# Nanobody design against an Imperialibacter four helix bundle protein

Target, a four helix bundle protein from Imperialibacter: MKHNFEKLNIWQEAVDLAVEVCLEVDNSRNFALKDQLTRSSISVPSNIAEGCERQTPKEFSRFLNISGGSAGEVRTQLIIAKRINQIDESKADSLVDRYRKLSSQIYAFKKKLEV

Starting nanobody, numbered sequentially along the chain: QVQLVESGGGLVQPGGSLRLSCAASGSTASIRLMGWYRQAPGKQRELVAHILDTGSTTYADSVKGRFTISRDNAKNTVYLQMNSLKPEDTAVYYCNERSFYLDPRRRELTVVGNSWGQGTQVTVSS

Computed backbone of the complex, before any changes:
């Protein structure tokens, strides 16, 4: 049985992205970058899930803001990882684009809650 | 324990097609990644394609446009359609299933399963 947040497209995409980021850095010897990317990527779907379980739309919106911030962190860290040759350039570009789209989707979803 | 049963390998001429299938049983994970890896003699095992429960797919550059991964969630089975086969596609093809648990309290994505099939030989030769 799926929980309510598991039905959300933003949560599903956030989880997919987190899995792909974690797989991409799994063998990295740059432990600081691996740790930062892993934490930030997991924070995106975690905050969506936590917000969805809260009692009010205002509290949900607060967690969506945090989730959006985490998506921005991942984008920044992927760009850094690309520039220091720690991740394949084509893969990094694809992930950055998907996180940019996800950020827009999180914002749009949040705006629906505020109405 | 997840059990993986592969089928569909064999001998085929260059330019031919094969369809691999991998049936999984015993998995209860809510987040699953299934896919195909291959290993040619003397080479490292490499990703061919993988697919998430949501249908999101990833392909190795060497197979893009020729191979298609798909999933039948009702049968818990993944398929690899291999078209325009080349001699360099010759390898043992392994099905892999990784399962994950997202712990919302700990904010951790934990691998709770990583299972491999026994492999099926694909040989592309004249």
């Amino acid at each position: 049985m799926k929980h309510n947040f598991e039905k959300l497209n933003i949560w599903q995409e956030a989880v997919d992205l987190a899995v792909e980021v974690c797989l991409e850095v799994d063998n990295s010897r740059n432990f600081a970058l691996k740790d930062q990317l892993t934490r930030s990527s997991i924070s995106v779907p975690s905050n969506i899930a936590e917000g969805c379980e809260r009692q009010t739309p205002k509290e949900f919106s607060r967690f969506l803001n945090i989730s959006g911030g985490s998506a921005g962190e991942v984008r920044t860290q992927l760009i850094i990882a690309k520039r220091i040759n720690q991740i394949d350039e084509s893969k990094a570009d694809s992930l950055v684009d998907r996180y940019r789209k996800l950020s827009s989707q999180i914002y749009a979803f949040k705006k629906k809650l505020e109405v | 324990q997840v059990q993986l049963v592969e089928s569909g390998g064999g001998l085929v001429q260059p330019g031919g097609s094969l369809r691999l299938s991998c049936a999984a049983s015993g998995s209860t994970a809510s987040i699953r990644l299934m896919g195909w890896y291959r290993q040619a003699p003397g080479k490292q095992r490499e990703l061919v394609a993988h697919i998430l429960d949501t249908g999101s797919t990833t392909y190795a550059d060497s197979v893009k446009g020729r191979f298609t991964i798909s999933r039948d969630n009702a049968k818990n089975t993944v398929y690899l359609q291999m078209n325009s086969l080349k001699p360099e596609d010759t390898a043992v093809y392994y099905c892999n299933e990784r399962s994950f648990y997202l712990d919302p309290r700990r904010r951790e994505l934990t691998v709770v399963g990583n299972s491999w099939g026994q492999g099926t030989q694909v040989t592309v030769s004249s």

All structures and outcomes here were predicted by computer, and none was measured.

Step 1. R98E/E108V was predicted to impair binding. In the parent, these binder CDR3 residues only grazed the target, R98 at L23 and E108 at I42. With one charge reversed and the other removed, the nanobody could not be placed reliably. Such light contacts did not explain the loss.

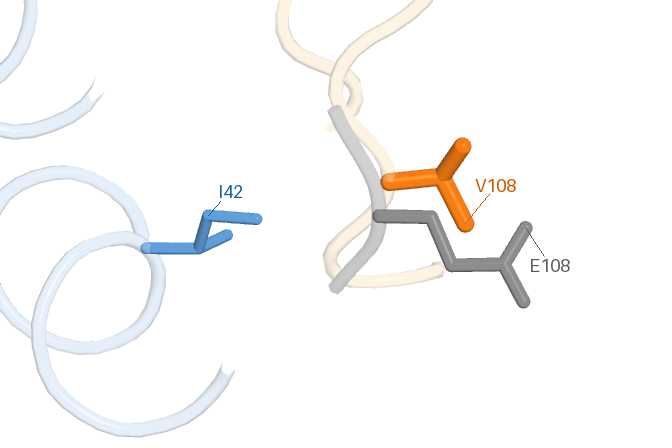
Close-up of E108V near target I42, with the old side chain in gray, the new one in orange and target residues in blue. In every panel, a dashed line is a polar contact in that particular model; some don't hold up in repeat predictions, and the text doesn't count them.

Step 2. I31A/L109R underperformed the parent in silico. Binder I31 in CDR1 had rested against target V15, and L109 in CDR3 against target V19 and I42. The variant's position was uncertain. Alanine offers less nonpolar surface and arginine brings a charge to a hydrophobic patch, so either replacement could have been responsible.

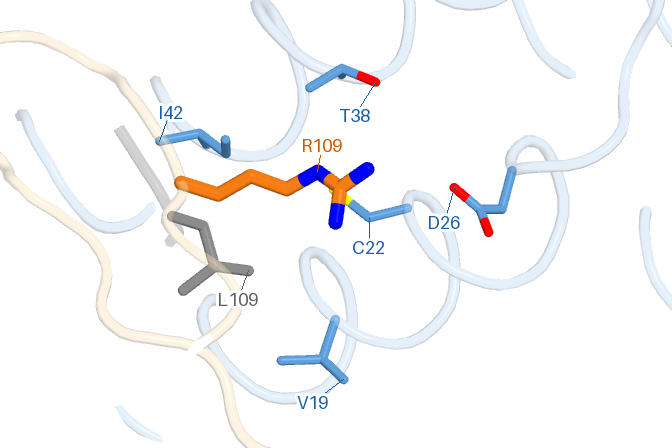
L109R with target V19, C22, D26, T38 and I42.

Step 3. R107Y was predicted to diminish binding. This CDR3 arginine had lain against target S46, hydrogen-bonded to N47 and formed a salt bridge with E50. Tyrosine gave no dependable model of the complex, probably because a neutral ring cannot reproduce that combination of charge and hydrogen bonding.

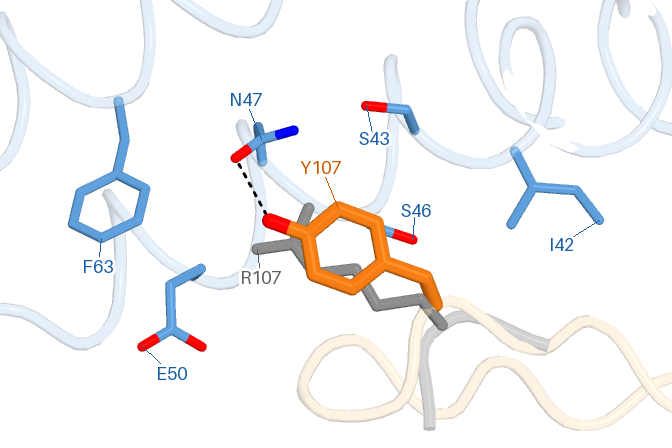
R107Y with target residues including S43, S46, N47 and E50.

Step 4. I31L/S56V was predicted to impair binding, and the docking became uncertain. Binder I31 had packed against target V15, while S56 in CDR2 had skimmed target D16, E20 and R98. Leucine's different branching may have fitted less well, or valine may have been out of place among charged neighbours. The two effects could not be separated.

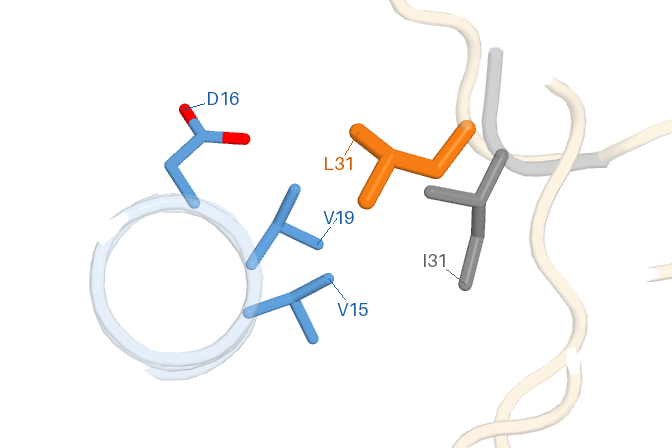
I31L with target V15, D16 and V19.

Step 5. T58Q/L102Y also underperformed in silico. Binder T58 in CDR2 had brushed target E20 and K91, and L102 in CDR3 had packed against target W11 and P45. No convincing arrangement emerged for the variant. Tyrosine's hydroxyl may have suited that nonpolar site poorly, though the longer glutamine at 58 could equally have been the cause.

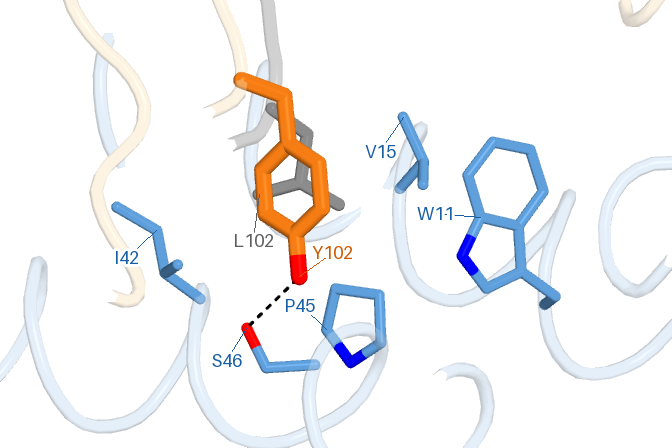
L102Y with target W11, V15, I42, P45 and S46.

Step 6. L109I alone was predicted to diminish binding. The binder's leucine had sat against target V19 and I42, and its isomer left the complex poorly defined. Isoleucine is similarly hydrophobic but branches closer to the backbone, which suggested that shape mattered here as well as nonpolar character.

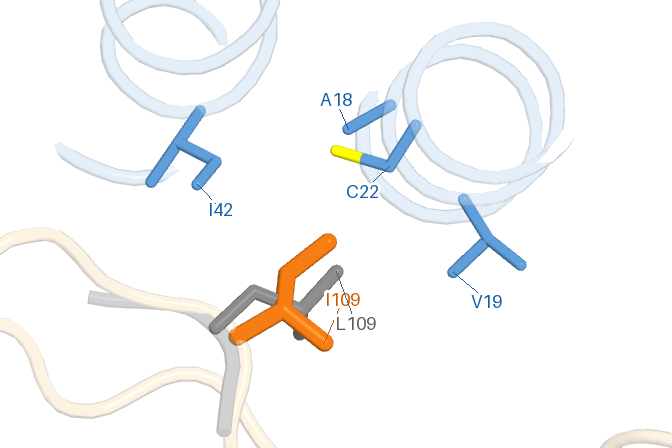
L109I with target A18, V19, C22 and I42.

Step 7. S99T/L102F was predicted to improve binding and became the new parent. In CDR3, neither serine nor threonine at 99 contacted the target consistently, while F102 kept leucine's contacts with target W11 and P45 and added S46. Binder R107 gained a hydrogen bond to target S43, although framework D61 came near the like-charged target D88. A broad ring suits packing against tryptophan and proline, making F102 the likelier contributor, but it was not tested alone.

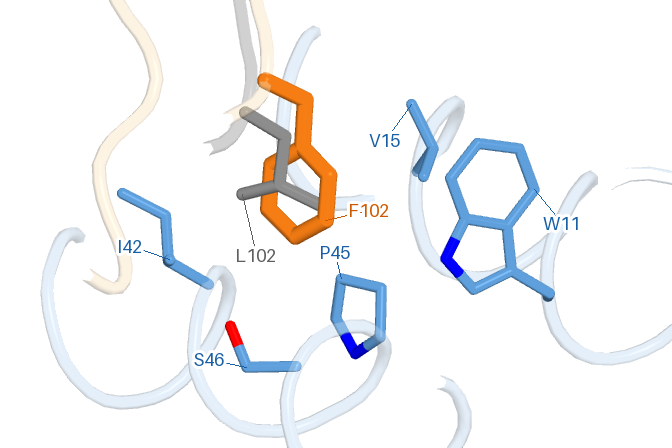
L102F with target W11, V15, I42, P45 and S46.

Step 8. T54S left predicted binding about the same, and the parent was retained. In CDR2, serine preserved threonine's hydrogen bond to target D16 but lost its packing against that residue. The methyl group therefore appeared to contribute little.

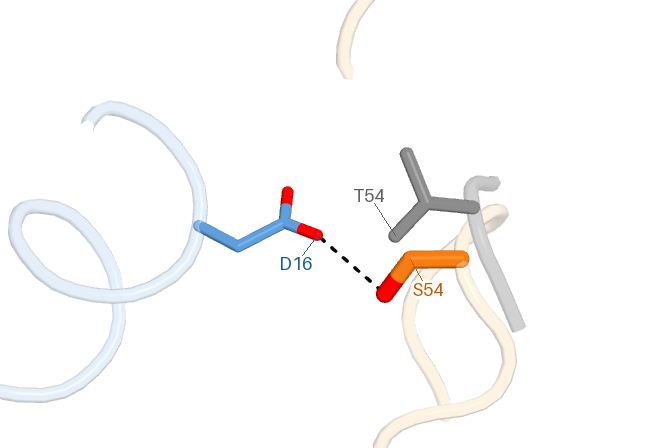
T54S with target D16.

Step 9. R107P/L109A was predicted to impair binding severely. Binder R107 had engaged target S43, S46, N47 and E50, and L109 had covered target V19 and I42. The variant had no reliable placement. Proline lacks arginine's charge and hydrogen bond donors and constrains the loop, while alanine has little of leucine's reach, so both probably contributed.

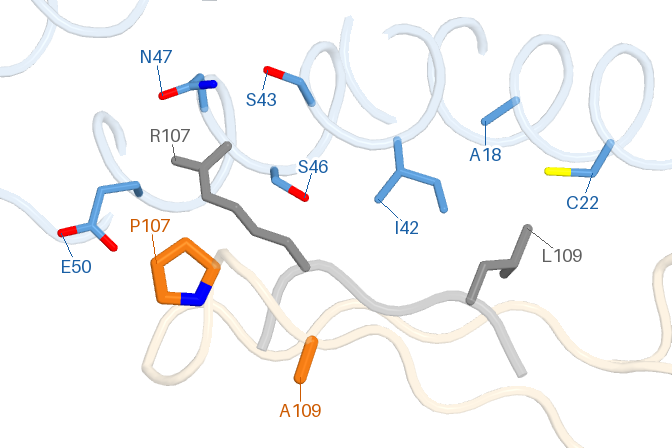
R107P/L109A with target residues including C22, I42, S43, N47 and E50.

Step 10. L52F outperformed the parent in silico by a wide margin and was carried forward. In CDR2, leucine had packed against target D16 and E20, and phenylalanine reached V19 as well. Binder H50 gained packing and a hydrogen bond with target E20, while T54 stopped packing against D16. The larger nonpolar ring seemed to cover this turn of helix more fully, and may have helped seat H50.

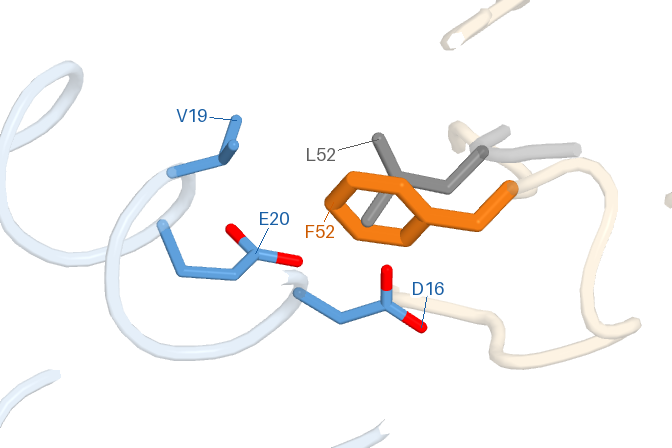
L52F with target D16, V19 and E20.

Step 11. F52L/D53N was predicted to diminish binding sharply. Leucine at binder position 52 kept only the contact with target D16, and neither residue at 53 touched the target steadily. Binder H50 lost its hold on target E20, and D61 lost a hydrogen bond to target S90. A new hydrogen bond from binder S56 to target E20 evidently did not compensate. Given step 10, removing the ring was the likely main cause.

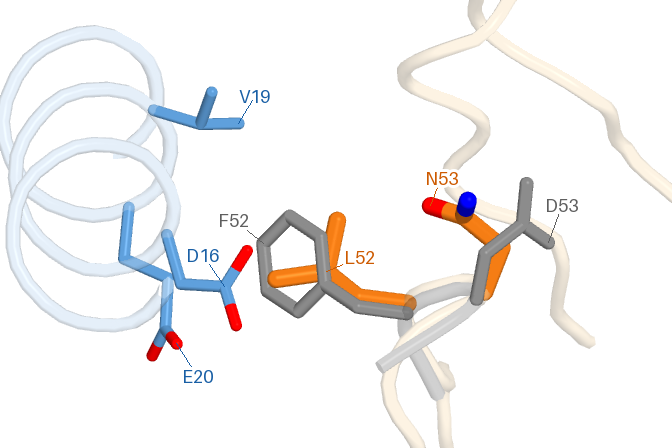
F52L/D53N with target D16, V19 and E20.

Step 12. T54K/F100W fell far short of the parent in silico. Binder K54 traded threonine's hydrogen bond to target D16 for a salt bridge and packed against Q12. In CDR3, W100 kept phenylalanine's contact with target V19 and added V15. These richer contacts did not account for the outcome, although either larger side chain may have strained the fit.

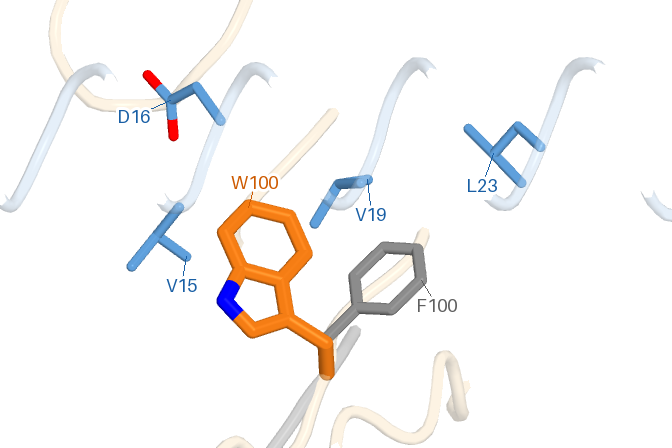
F100W with target V15, D16, V19 and L23.

Step 13. F52N/F102N was predicted to impair binding greatly. Binder F52 had covered target D16, V19 and E20, and F102 had lain against target W11, V15, P45 and S46. With small polar amides in place of both rings, the nanobody's position was unresolved, presumably because so much hydrophobic packing had gone.

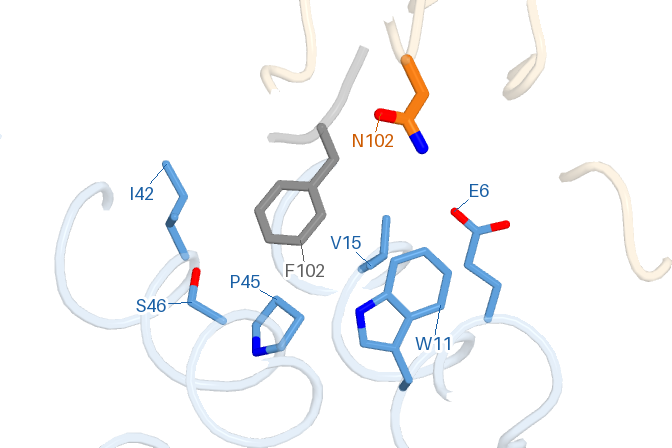
F102N laid onto the parent's pose, with target residues including W11, V15, P45 and S46.

Step 14. Y101R/E108K was predicted to boost binding, and both replacements were kept. In CDR3, position 101 had no consistent target contact before or after, and K108 only grazed target I42, as glutamate had. Direct contacts thus did not explain the gain. The more positive loop may have been attracted to acidic target residues from a distance, or may have held its shape better.

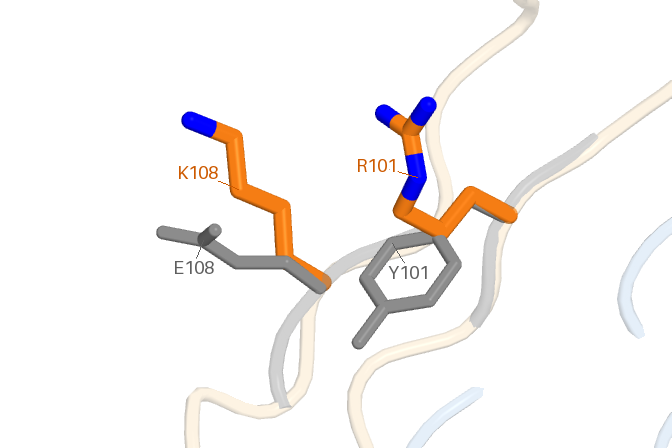
Y101R/E108K, with no target residue close enough to be drawn.

Step 15. F52H/T54R underperformed in silico and was not kept. Binder H52 retained phenylalanine's packing against target D16, V19 and E20 and added hydrogen bonds to both acids. T54 had packed against target Q12 and hydrogen-bonded to D16, whereas R54 packed against Q12 and E13 and formed salt bridges with E13 and D16. The added interactions did not explain the decline. Burying more polar groups may have cost more in lost hydration than the bonds returned.

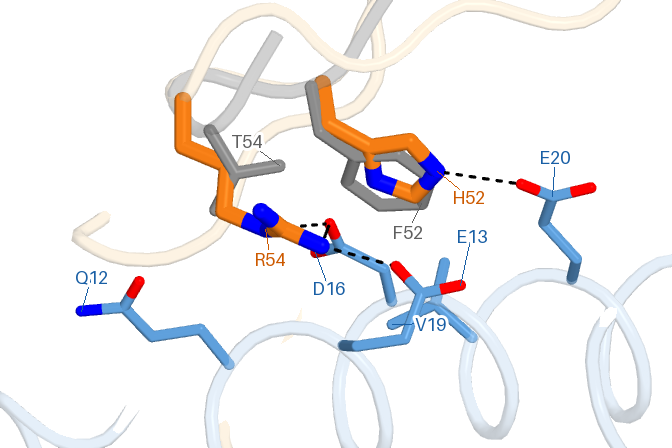
F52H/T54R with target Q12, E13, D16, V19 and E20.

The best design was the parent from step 14, carrying L52F/S99T/Y101R/L102F/E108K. It far outperformed the starting nanobody in silico, and its interface was modelled with confidence.

Final sequence: QVQLVESGGGLVQPGGSLRLSCAASGSTASIRLMGWYRQAPGKQRELVAHIFDTGSTTYADSVKGRFTISRDNAKNTVYLQMNSLKPEDTAVYYCNERTFRFDPRRRKLTVVGNSWGQGTQVTVSS

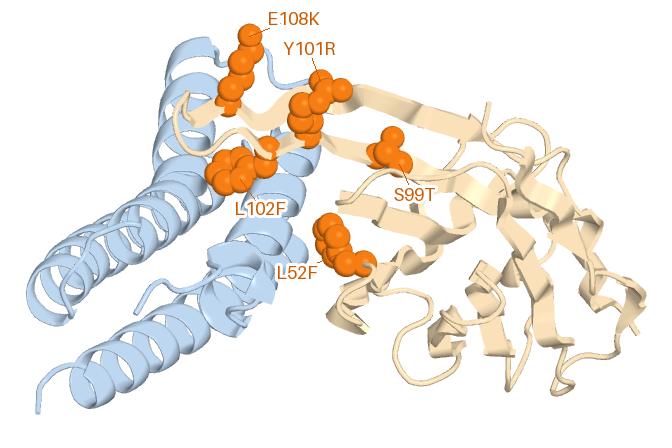
The final complex, with the target in pale blue, the binder in pale orange and side chains that differ from the start as orange spheres.

Against this target, the predictions favored shape-matched hydrophobic side chains on the helical face. Phenylalanine at binder position 52, over target D16, V19 and E20, gave the clearest gain. Binder F102 covered target W11, V15, P45 and S46, and L109 fitted against A18, V19, C22 and I42. Binder I31 on target V15, F100 on V19 and P104 on F5 and A49 extended the packing. Among polar contacts, the predictions favored binder R107 for target S43, N47 and E50, and a small hydroxyl side chain at 54 for target D16, while binder H50 and T58 hydrogen-bonded to target E20.

The predictions argued against replacing binder R107 or L109, even with isoleucine in the latter case. Variants with polar residues at 52 or 102, long basic residues at 54 or tryptophan at 100 also fared worse, though always with a second replacement present. Added positive charge was favored at the peripheral pair 101 and 108, whereas designs with new salt bridges from position 54 were predicted to bind less well.